# Designing a nanobody against TonB, change by change

An aspartate sits on a helix of TonB from Yersiniaceae, putting a negative charge beside a run of hydrophobic residues and a neighbouring β-strand. That surface was the setting for this series of changes to a 112-residue nanobody. Every structure and outcome here came from computation, so treat the effects on binding as plausible guesses rather than measurements.

The target sequence: MFKPLMLSIALALCACTASNAPQGPKPKPISRLNPNYPVYAVDNKIEGYVKLRYDVGADGKVSEVRILDAQPRGLFEDKVIAAMAQWRFEKNQPYKDVDMTVRFKMASAEML

The starting nanobody: EVQLVESGGGLVQAGGSLRLSCVASGINLSNNRIAWYRQPPGNERDWVATIFGGIKFYADSVKGRFTVSRDNAKNTLYLQMNSLEPEDTATYYCWDEKNQIWGQGTLVTVSS

Modelled complex:
Amino acid sequence: MFKPLMLSIALALCACTASNAPQGPKPKPISRLNPNYPVYAVDNKIEGYVKLRYDVGADGKVSEVRILDAQPRGLFEDKVIAAMAQWRFEKNQPYKDVDMTVRFKMASAEML
Amino acid sequence: EVQLVESGGGLVQAGGSLRLSCVASGINLSNNRIAWYRQPPGNERDWVATIFGGIKFYADSVKGRFTVSRDNAKNTLYLQMNSLEPEDTATYYCWDEKNQIWGQGTLVTVSS
């Protein structure tokens, strides 16, 4: 039966052509330090935010960050970068495109 | 003395690729936050990409087209630029945040 054999081969090979599916669950954070508030911003009472999207690798670390917006520009991004370099998540739960807004308010920095 | 020297700029047609290098002396790139910036003609200097703590950070405008990387043995930061567009025309700079030092820049011109 030619069709049953071709269907069997096609099913094995066509698994590679399945539509993109949503990702698995987001990894739980193990350690996620808040960014430090920049001294210049504290001294001048400047508040703001950094809006970003990031990936978590299977090693439980942030692998890539895409900064989408920052207000004011150039003031808070470096503190966010420094904090994210130290973040740790559960391993073997890779996840792409986590949205986050880090808000800087005079009481403390907040991650939402 | 701390120095950053960029190279690899040139004239390229849209859709082409270039690889920029930033060779550092007087500092250890693996421990410092070094970033790529660019300044389009007549415009402000804009952040492009950073590698820090093994994490790659990108401006949204270059995501998926540019890749930042580092060779610690050569104390060199790289920017691989693919799918270049005329809007990528700029002088590209390295920036060392800790020492507040800019490189001399390397000009990239993308023709349509």
């Amino acid at each position: 039966m030619f069709k049953p054999l071709m269907l069997s081969i096609a099913l094995a090979l066509c698994a590679c052509t399945a539509s993109n599916a949503p990702q698995g669950p987001k990894p739980k954070p193990i350690s996620r330090l808040n960014p430090n508030y920049p001294v210049y911003a504290v001294d001048n009472k400047i508040e703001g935010y950094v809006k970003l999207r990031y990936d978590v690798g299977a090693d439980g670390k942030v692998s890539e960050v895409r900064i989408l917006d920052a207000q004011p520009r150039g003031l808070f991004e470096d503190k966010v970068i420094a904090a994210m370099a130290q973040w740790r998540f559960e391993k073997n739960q890779p996840y792409k495109d986590v949205d986050m807004t880090v808000r800087f308010k005079m009481a403390s920095a907040e991650m939402l | 003395e701390v120095q950053l020297v960029e190279s690899g700029g040139g004239l390229v047609q849209a859709g082409g690729s270039l690889r920029l290098s930033c060779v550092a002396s007087g500092i250890n790139l693996s421990n410092n936050r070094i970033a790529w910036y660019r300044q389009p003609p007549g415009n402000e200097r804009d952040w492009v990409a950073t590698i820090f703590g093994g994490i790659k950070f990108y401006a949204d405008s270059v995501k998926g087209r540019f890749t930042v990387s580092r060779d610690n043995a050569k104390n060199t930061l790289y920017l691989q630029m693919n799918s270049l567009e005329p809007e990528d025309t700029a002088t590209y700079y390295c920036w060392d945040e800790k020492n507040q030092i800019w490189g001399q820049g390397t000009l990239v011109t993308v023709s349509s």

Residues are numbered sequentially along each chain, not by an antibody scheme. Each step was made on, and compared with, the best design up to that point, called the working design. The starting nanobody could not be placed on TonB with confidence.

## Step 1: K56Q

K56Q, in the nanobody's CDR2, was predicted to be harmful. It traded a positive charge for a neutral amide, but neither version had a reliable pose, so no contact could explain the result. The starting sequence stayed.

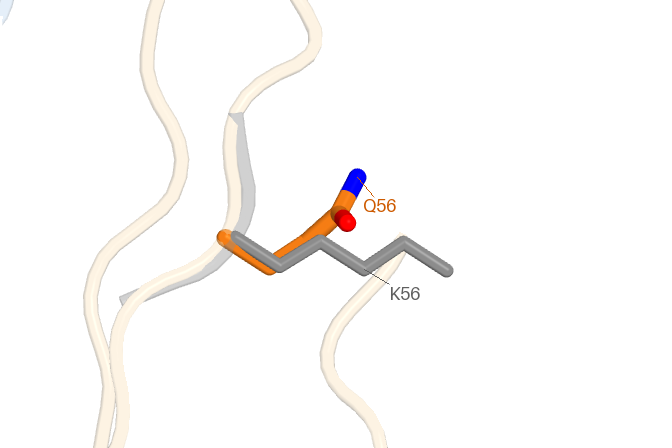
K56Q, with the old binder laid onto the new pose and the old side chain gray and the new one orange; target residues, blue in these close-ups, are too distant to appear here. Each close-up shows one of several predicted models, with close polar atoms joined by dashes; the text follows the consensus of the predictions, so the two can differ.

## Step 2: K56R and F57L

Pairing K56R with F57L in CDR2 was expected to hurt. The charge was retained and an aromatic ring became a smaller aliphatic group. With the binder still unplaced, neither change could be singled out, and both were dropped.

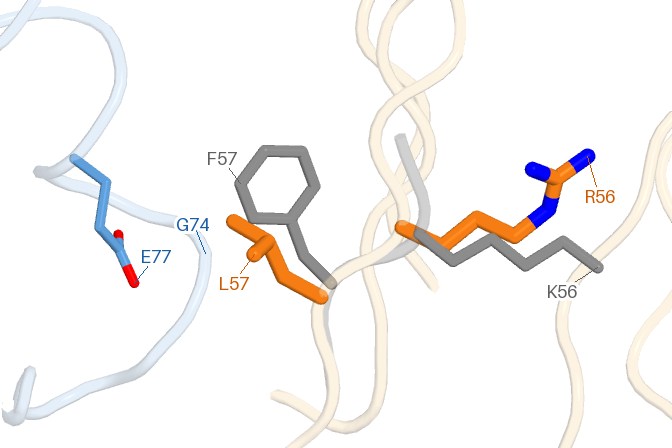
K56R and F57L near target Gly74 and Glu77, with the old binder laid onto the new pose.

## Step 3: G54E

With G54E, also in CDR2, the modelled interface improved, and a credible pose emerged. The new glutamate only grazed target Ser63, too little to explain the gain. Replacing a flexible glycine may have helped settle the loop. This became the working design.

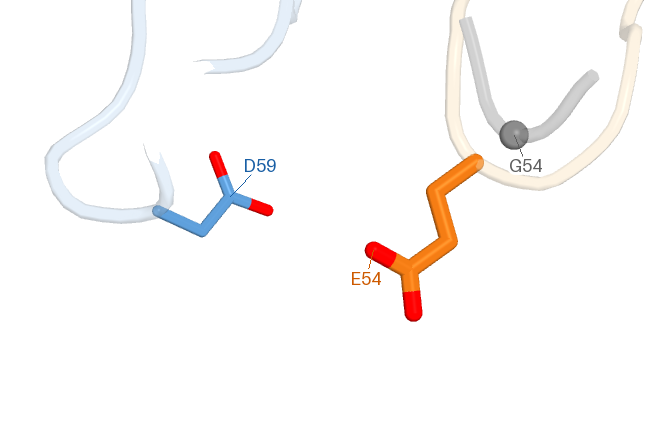
G54E with target Asp59.

## Step 4: R33Y

R33Y, in CDR1, was predicted to be very harmful. Binder Arg33 had formed a salt bridge with target Asp78, hydrogen-bonded to its backbone, and packed against Asp78 and Ile81. Tyrosine has neither the charge nor the flexible reach of arginine, which may be why the pose became unreliable. Arg33 stayed.

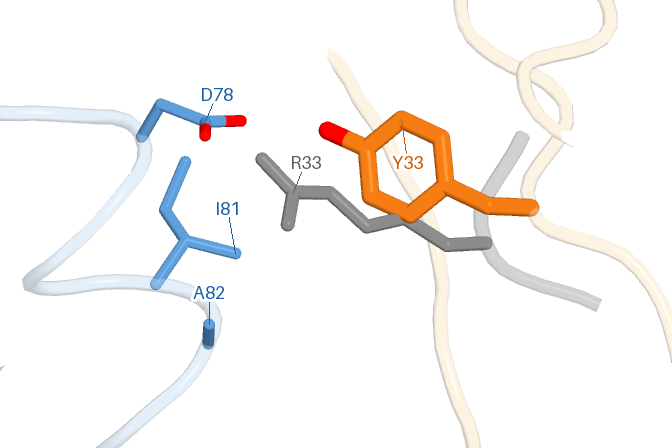
R33Y with target Asp78, Ile81 and Ala82, the variant laid onto the earlier design's pose.

## Step 5: Y58W

The modelled interface deteriorated sharply with Y58W in CDR2. Binder Tyr58 had rested against target Glu64 while its backbone hydrogen-bonded to those of Val65 and Ile67, as paired β-strands do. Tryptophan left no dependable pose, perhaps because its ring fitted this spot poorly, and was rejected.

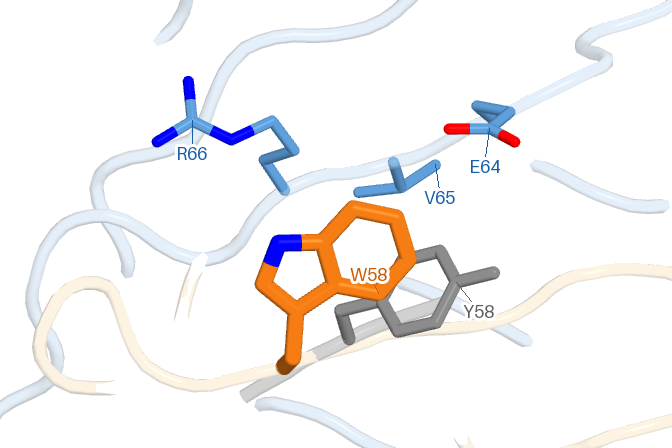
Y58W with target Glu64, Val65 and Arg66.

## Step 6: G53L and I55V

The CDR2 changes G53L and I55V were together expected to help. Binder Gly53 had made no consistent contact, whereas leucine packed against target Ala85. Val55 kept isoleucine's contacts with target Val62 and Ala85, and binder Phe57 now reached Ala85 too.

Alanine's small side chain lets hydrophobic neighbours crowd close to a helix, so tighter packing was a plausible explanation. The credit could not be divided here, and both changes entered the working design.

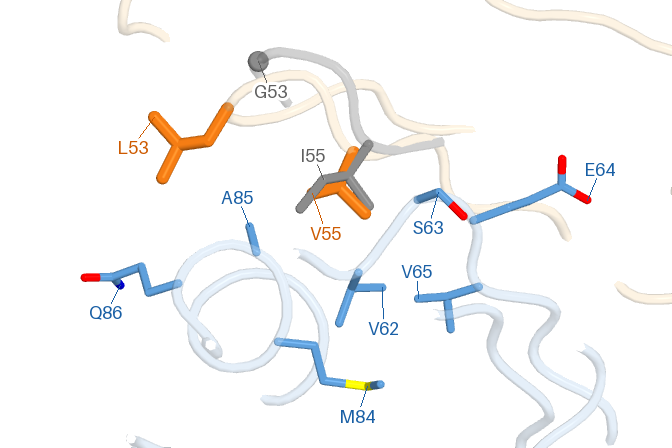
G53L and I55V with target residues including Val62, Met84 and Ala85.

## Step 7: Y58H

Y58H was expected to hurt badly. With histidine in this CDR2 position, the pose that had supported the Glu64 packing and strand pairing was no longer trustworthy. Since both a larger and a smaller ring had now fared poorly, aromatic character alone seemed insufficient. Tyr58 remained.

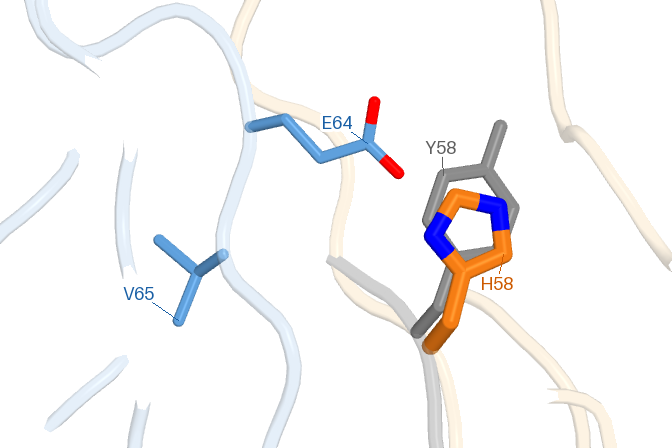
Y58H with target Glu64 and Val65.

## Step 8: L53I and Y58W

Combining L53I and Y58W in CDR2 made the modelled interface deteriorate severely. Leu53 had covered target Ala85 and Tyr58 had lain along the target strand, but the variant could not be placed reliably. Y58W had already done that by itself, so little could be learned about isoleucine at 53. Neither change was kept.

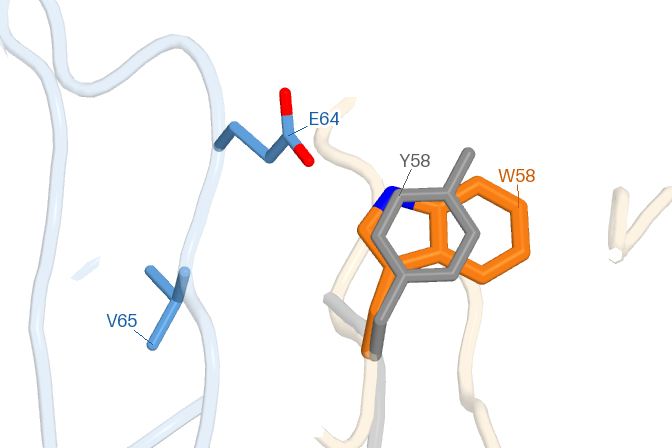
Y58W with target Glu64 and Val65.

## Step 9: F52L and Y58N

F52L with Y58N, both in CDR2, was predicted to be strongly harmful. A pose did survive. Binder Phe52 had packed against target Ala82 and Ala85, while leucine touched Ile81 and Ala85. Asn58 preserved the backbone pairing but hydrogen-bonded to Glu64 instead of packing against it.

Losing the broad surfaces of the aromatic rings may have outweighed the new hydrogen bond, though either change could have been responsible. The pair was discarded.

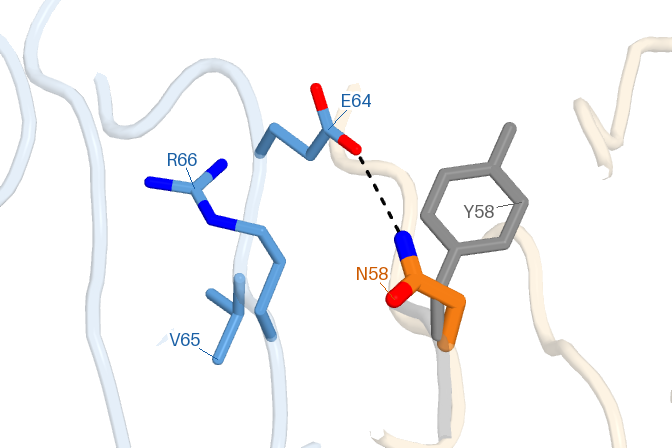
Y58N with target Glu64, Val65 and Arg66.

## Step 10: T50S and E54F

T50S and E54F, in CDR2, were expected to hurt considerably, and no convincing pose remained. Serine lacks the methyl group with which binder Thr50 probably packed against target Ile81. Phenylalanine put a hydrophobic ring where Glu54 had only brushed target Ser63. Either could have mattered, and both were rejected.

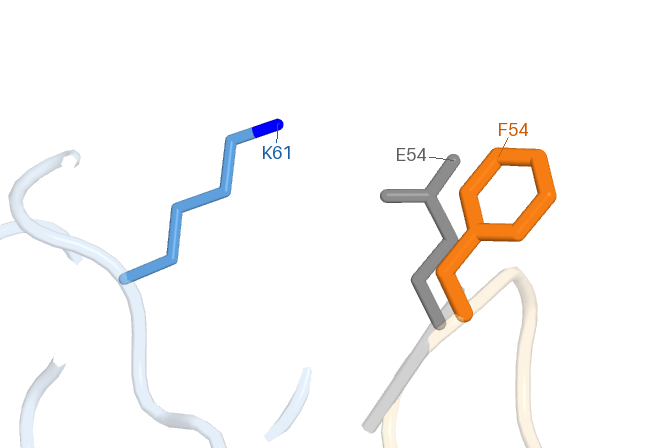
E54F with target Lys61, the variant laid onto the earlier design's pose.

## Step 11: V55A

Shortening a CDR2 side chain with V55A was predicted to be highly harmful. Valine had touched both target Val62 and Ala85, spanning the space between a loop and the helix. Alanine was presumably too short to fill it, and the pose became uncertain. Val55 was retained.

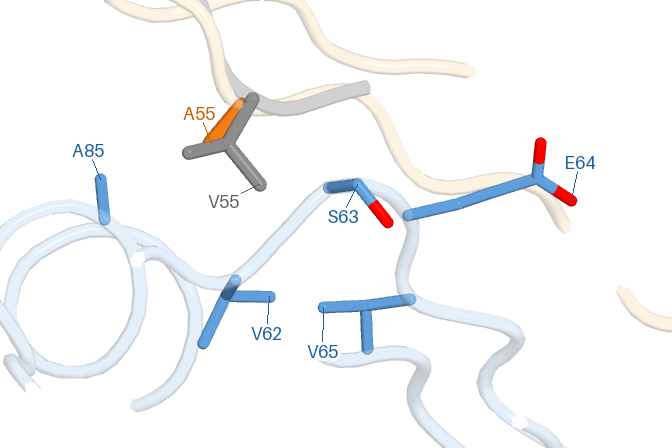
V55A with target residues including Val62 and Ala85, the variant laid onto the earlier design's pose.

## Step 12: F52L and F57H

Under F52L and F57H in CDR2, the modelled interface deteriorated greatly, leaving no reliable pose. Binder Phe52 had covered target Ala82 and Ala85, and Phe57 had nestled among Val65, Ile81, Met84 and Ala85. A polar histidine would seem ill suited to that greasy patch, but its effect could not be separated from the leucine's. Both phenylalanines stayed.

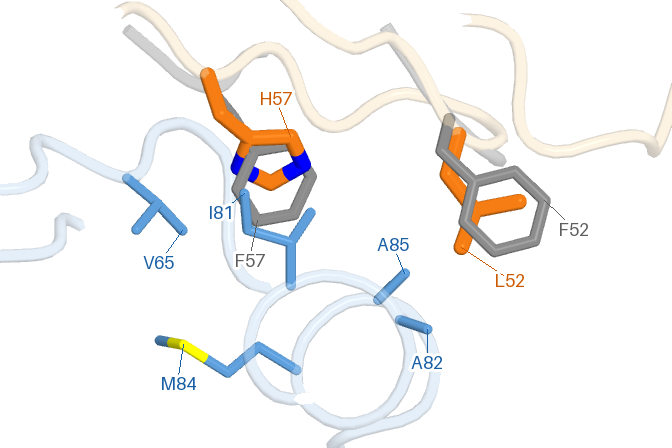
F52L and F57H with target Val65, Ile81, Ala82, Met84 and Ala85.

## Step 13: E97K

The charge reversal E97K, in CDR3, was predicted to be helpful. Binder Glu97 had sat close to target Asp78, negative beside negative, and lysine turned that likely repulsion into a salt bridge. Binder Arg33 and Phe52 also picked up packing against target Ile81, and Lys56 gained a backbone hydrogen bond with target Ser63, suggesting that the whole binder seated better. Lys97 joined the working design.

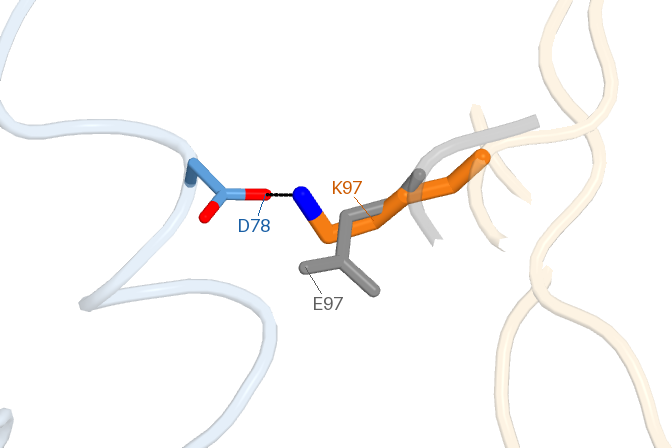
E97K with target Asp78.

## Step 14: R33A

R33A in CDR1 was expected to hurt. Alanine made no lasting contact, giving up arginine's salt bridge and hydrogen bond with target Asp78 and its packing on Ile81. Binder Lys97 now leaned against Asp78, while framework Lys63 lost touch with target Leu68.

The penalty was milder than with R33Y, perhaps because Lys97 now offered another positive charge, or because alanine added no bulk. Arg33 was kept.

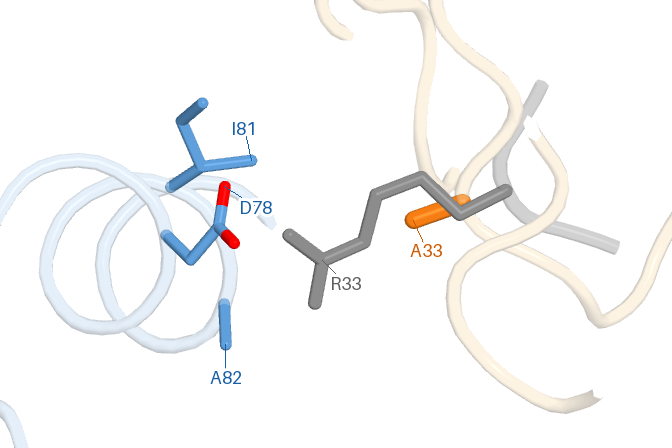
R33A with target Asp78, Ile81 and Ala82.

## Step 15: K97N

The modelled interface deteriorated with K97N in CDR3. Asparagine hydrogen-bonded to target Asp78 and packed against it, but could not form a salt bridge. Binder Arg33 lost its backbone bond to Asp78 and its Ile81 packing, Lys56 lost its bond to target Ser63, and binder Lys63 came near the similarly charged target Arg66. Position 97 apparently benefited from a positive charge, beyond merely losing a negative one, so lysine stayed.

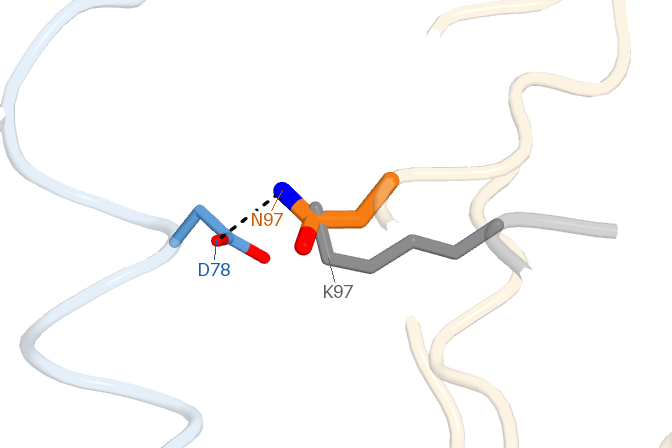
K97N with target Asp78.

## Step 16: V55I

V55I, which restored the original CDR2 residue, was predicted to be very harmful. Isoleucine still touched target Val62 and Ala85, but binder Thr50 lost contact with Ile81, and Phe57 with Met84 and Ala85. The extra carbon may have propped the loop away from the helix. This suggested that valine had contributed in step 6, and it was retained.

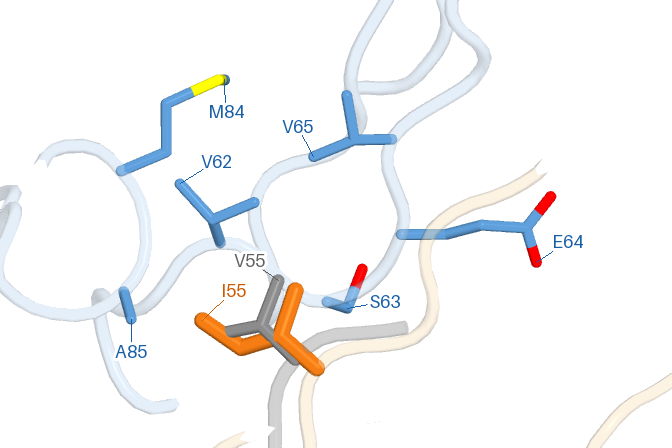
V55I with target residues including Val62, Met84 and Ala85.

## Step 17: Y58I

Y58I, in CDR2, was expected to hurt, though less than the other replacements there. Isoleucine preserved the packing on target Glu64 and the backbone bonds to Val65 and Ile67. Binder Lys56 gained contact with Glu64, while binder Lys63 approached the positive target Arg53. That repulsion may have contributed, but the contacts did not clearly explain the loss. Tyr58 stayed.

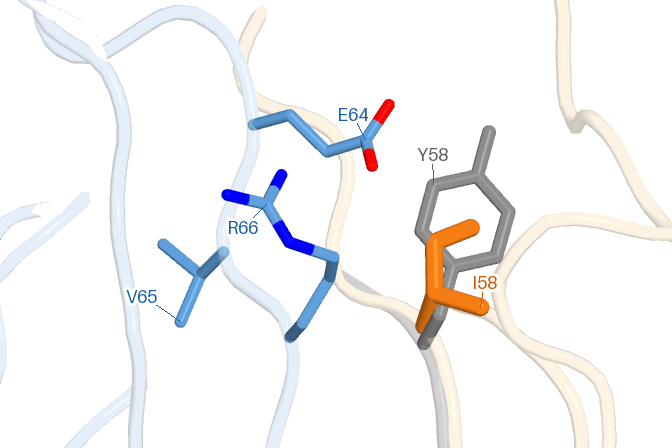
Y58I with target Glu64, Val65 and Arg66.

## What the predictions favor on TonB

The best design came from step 13 and carried G53L, G54E, I55V and E97K. Its modelled interface was far better than the start's, though only moderately confident.

Its sequence: EVQLVESGGGLVQAGGSLRLSCVASGINLSNNRIAWYRQPPGNERDWVATIFLEVKFYADSVKGRFTVSRDNAKNTLYLQMNSLEPEDTATYYCWDKKNQIWGQGTLVTVSS

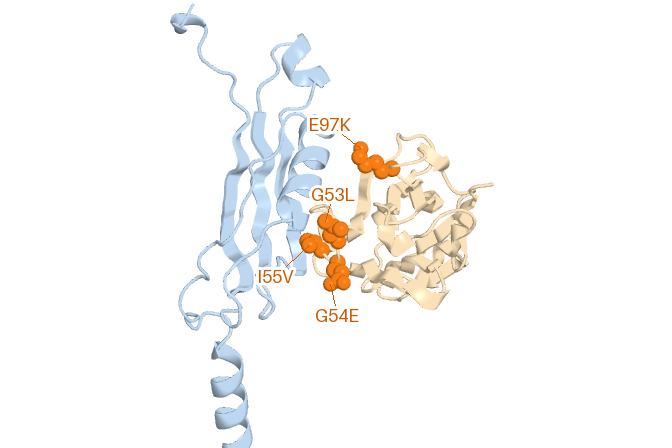
The whole final complex, with the target pale blue, the binder pale orange and side chains that differ from the start as orange spheres.

The predictions favor positive side chains around target Asp78, supplied by binder Arg33 and Lys97. Neutral replacements at either position, or an acid at 97, fared worse.

Across target Val62, Val65, Ile81, Ala82, Met84 and Ala85, they favor closely fitted hydrophobic groups: binder Phe52, Leu53, Val55 and Phe57, with Thr50 alongside. Size was critical at 55, where both alanine and isoleucine were heavily penalized. The other positions here were changed only in pairs, so their preferences are less certain.

Along target Ser63 to Ile67, they favor backbone pairing through binder Lys56, Tyr58 and Asp60, with framework Trp47 and Lys63 packing nearby. Tyrosine outdid every alternative tried at 58, and glutamate was preferred to glycine at 54 despite scant contact. Avoid stripping out the positive charges, resizing Val55, or assuming that another aromatic ring can stand in for Tyr58.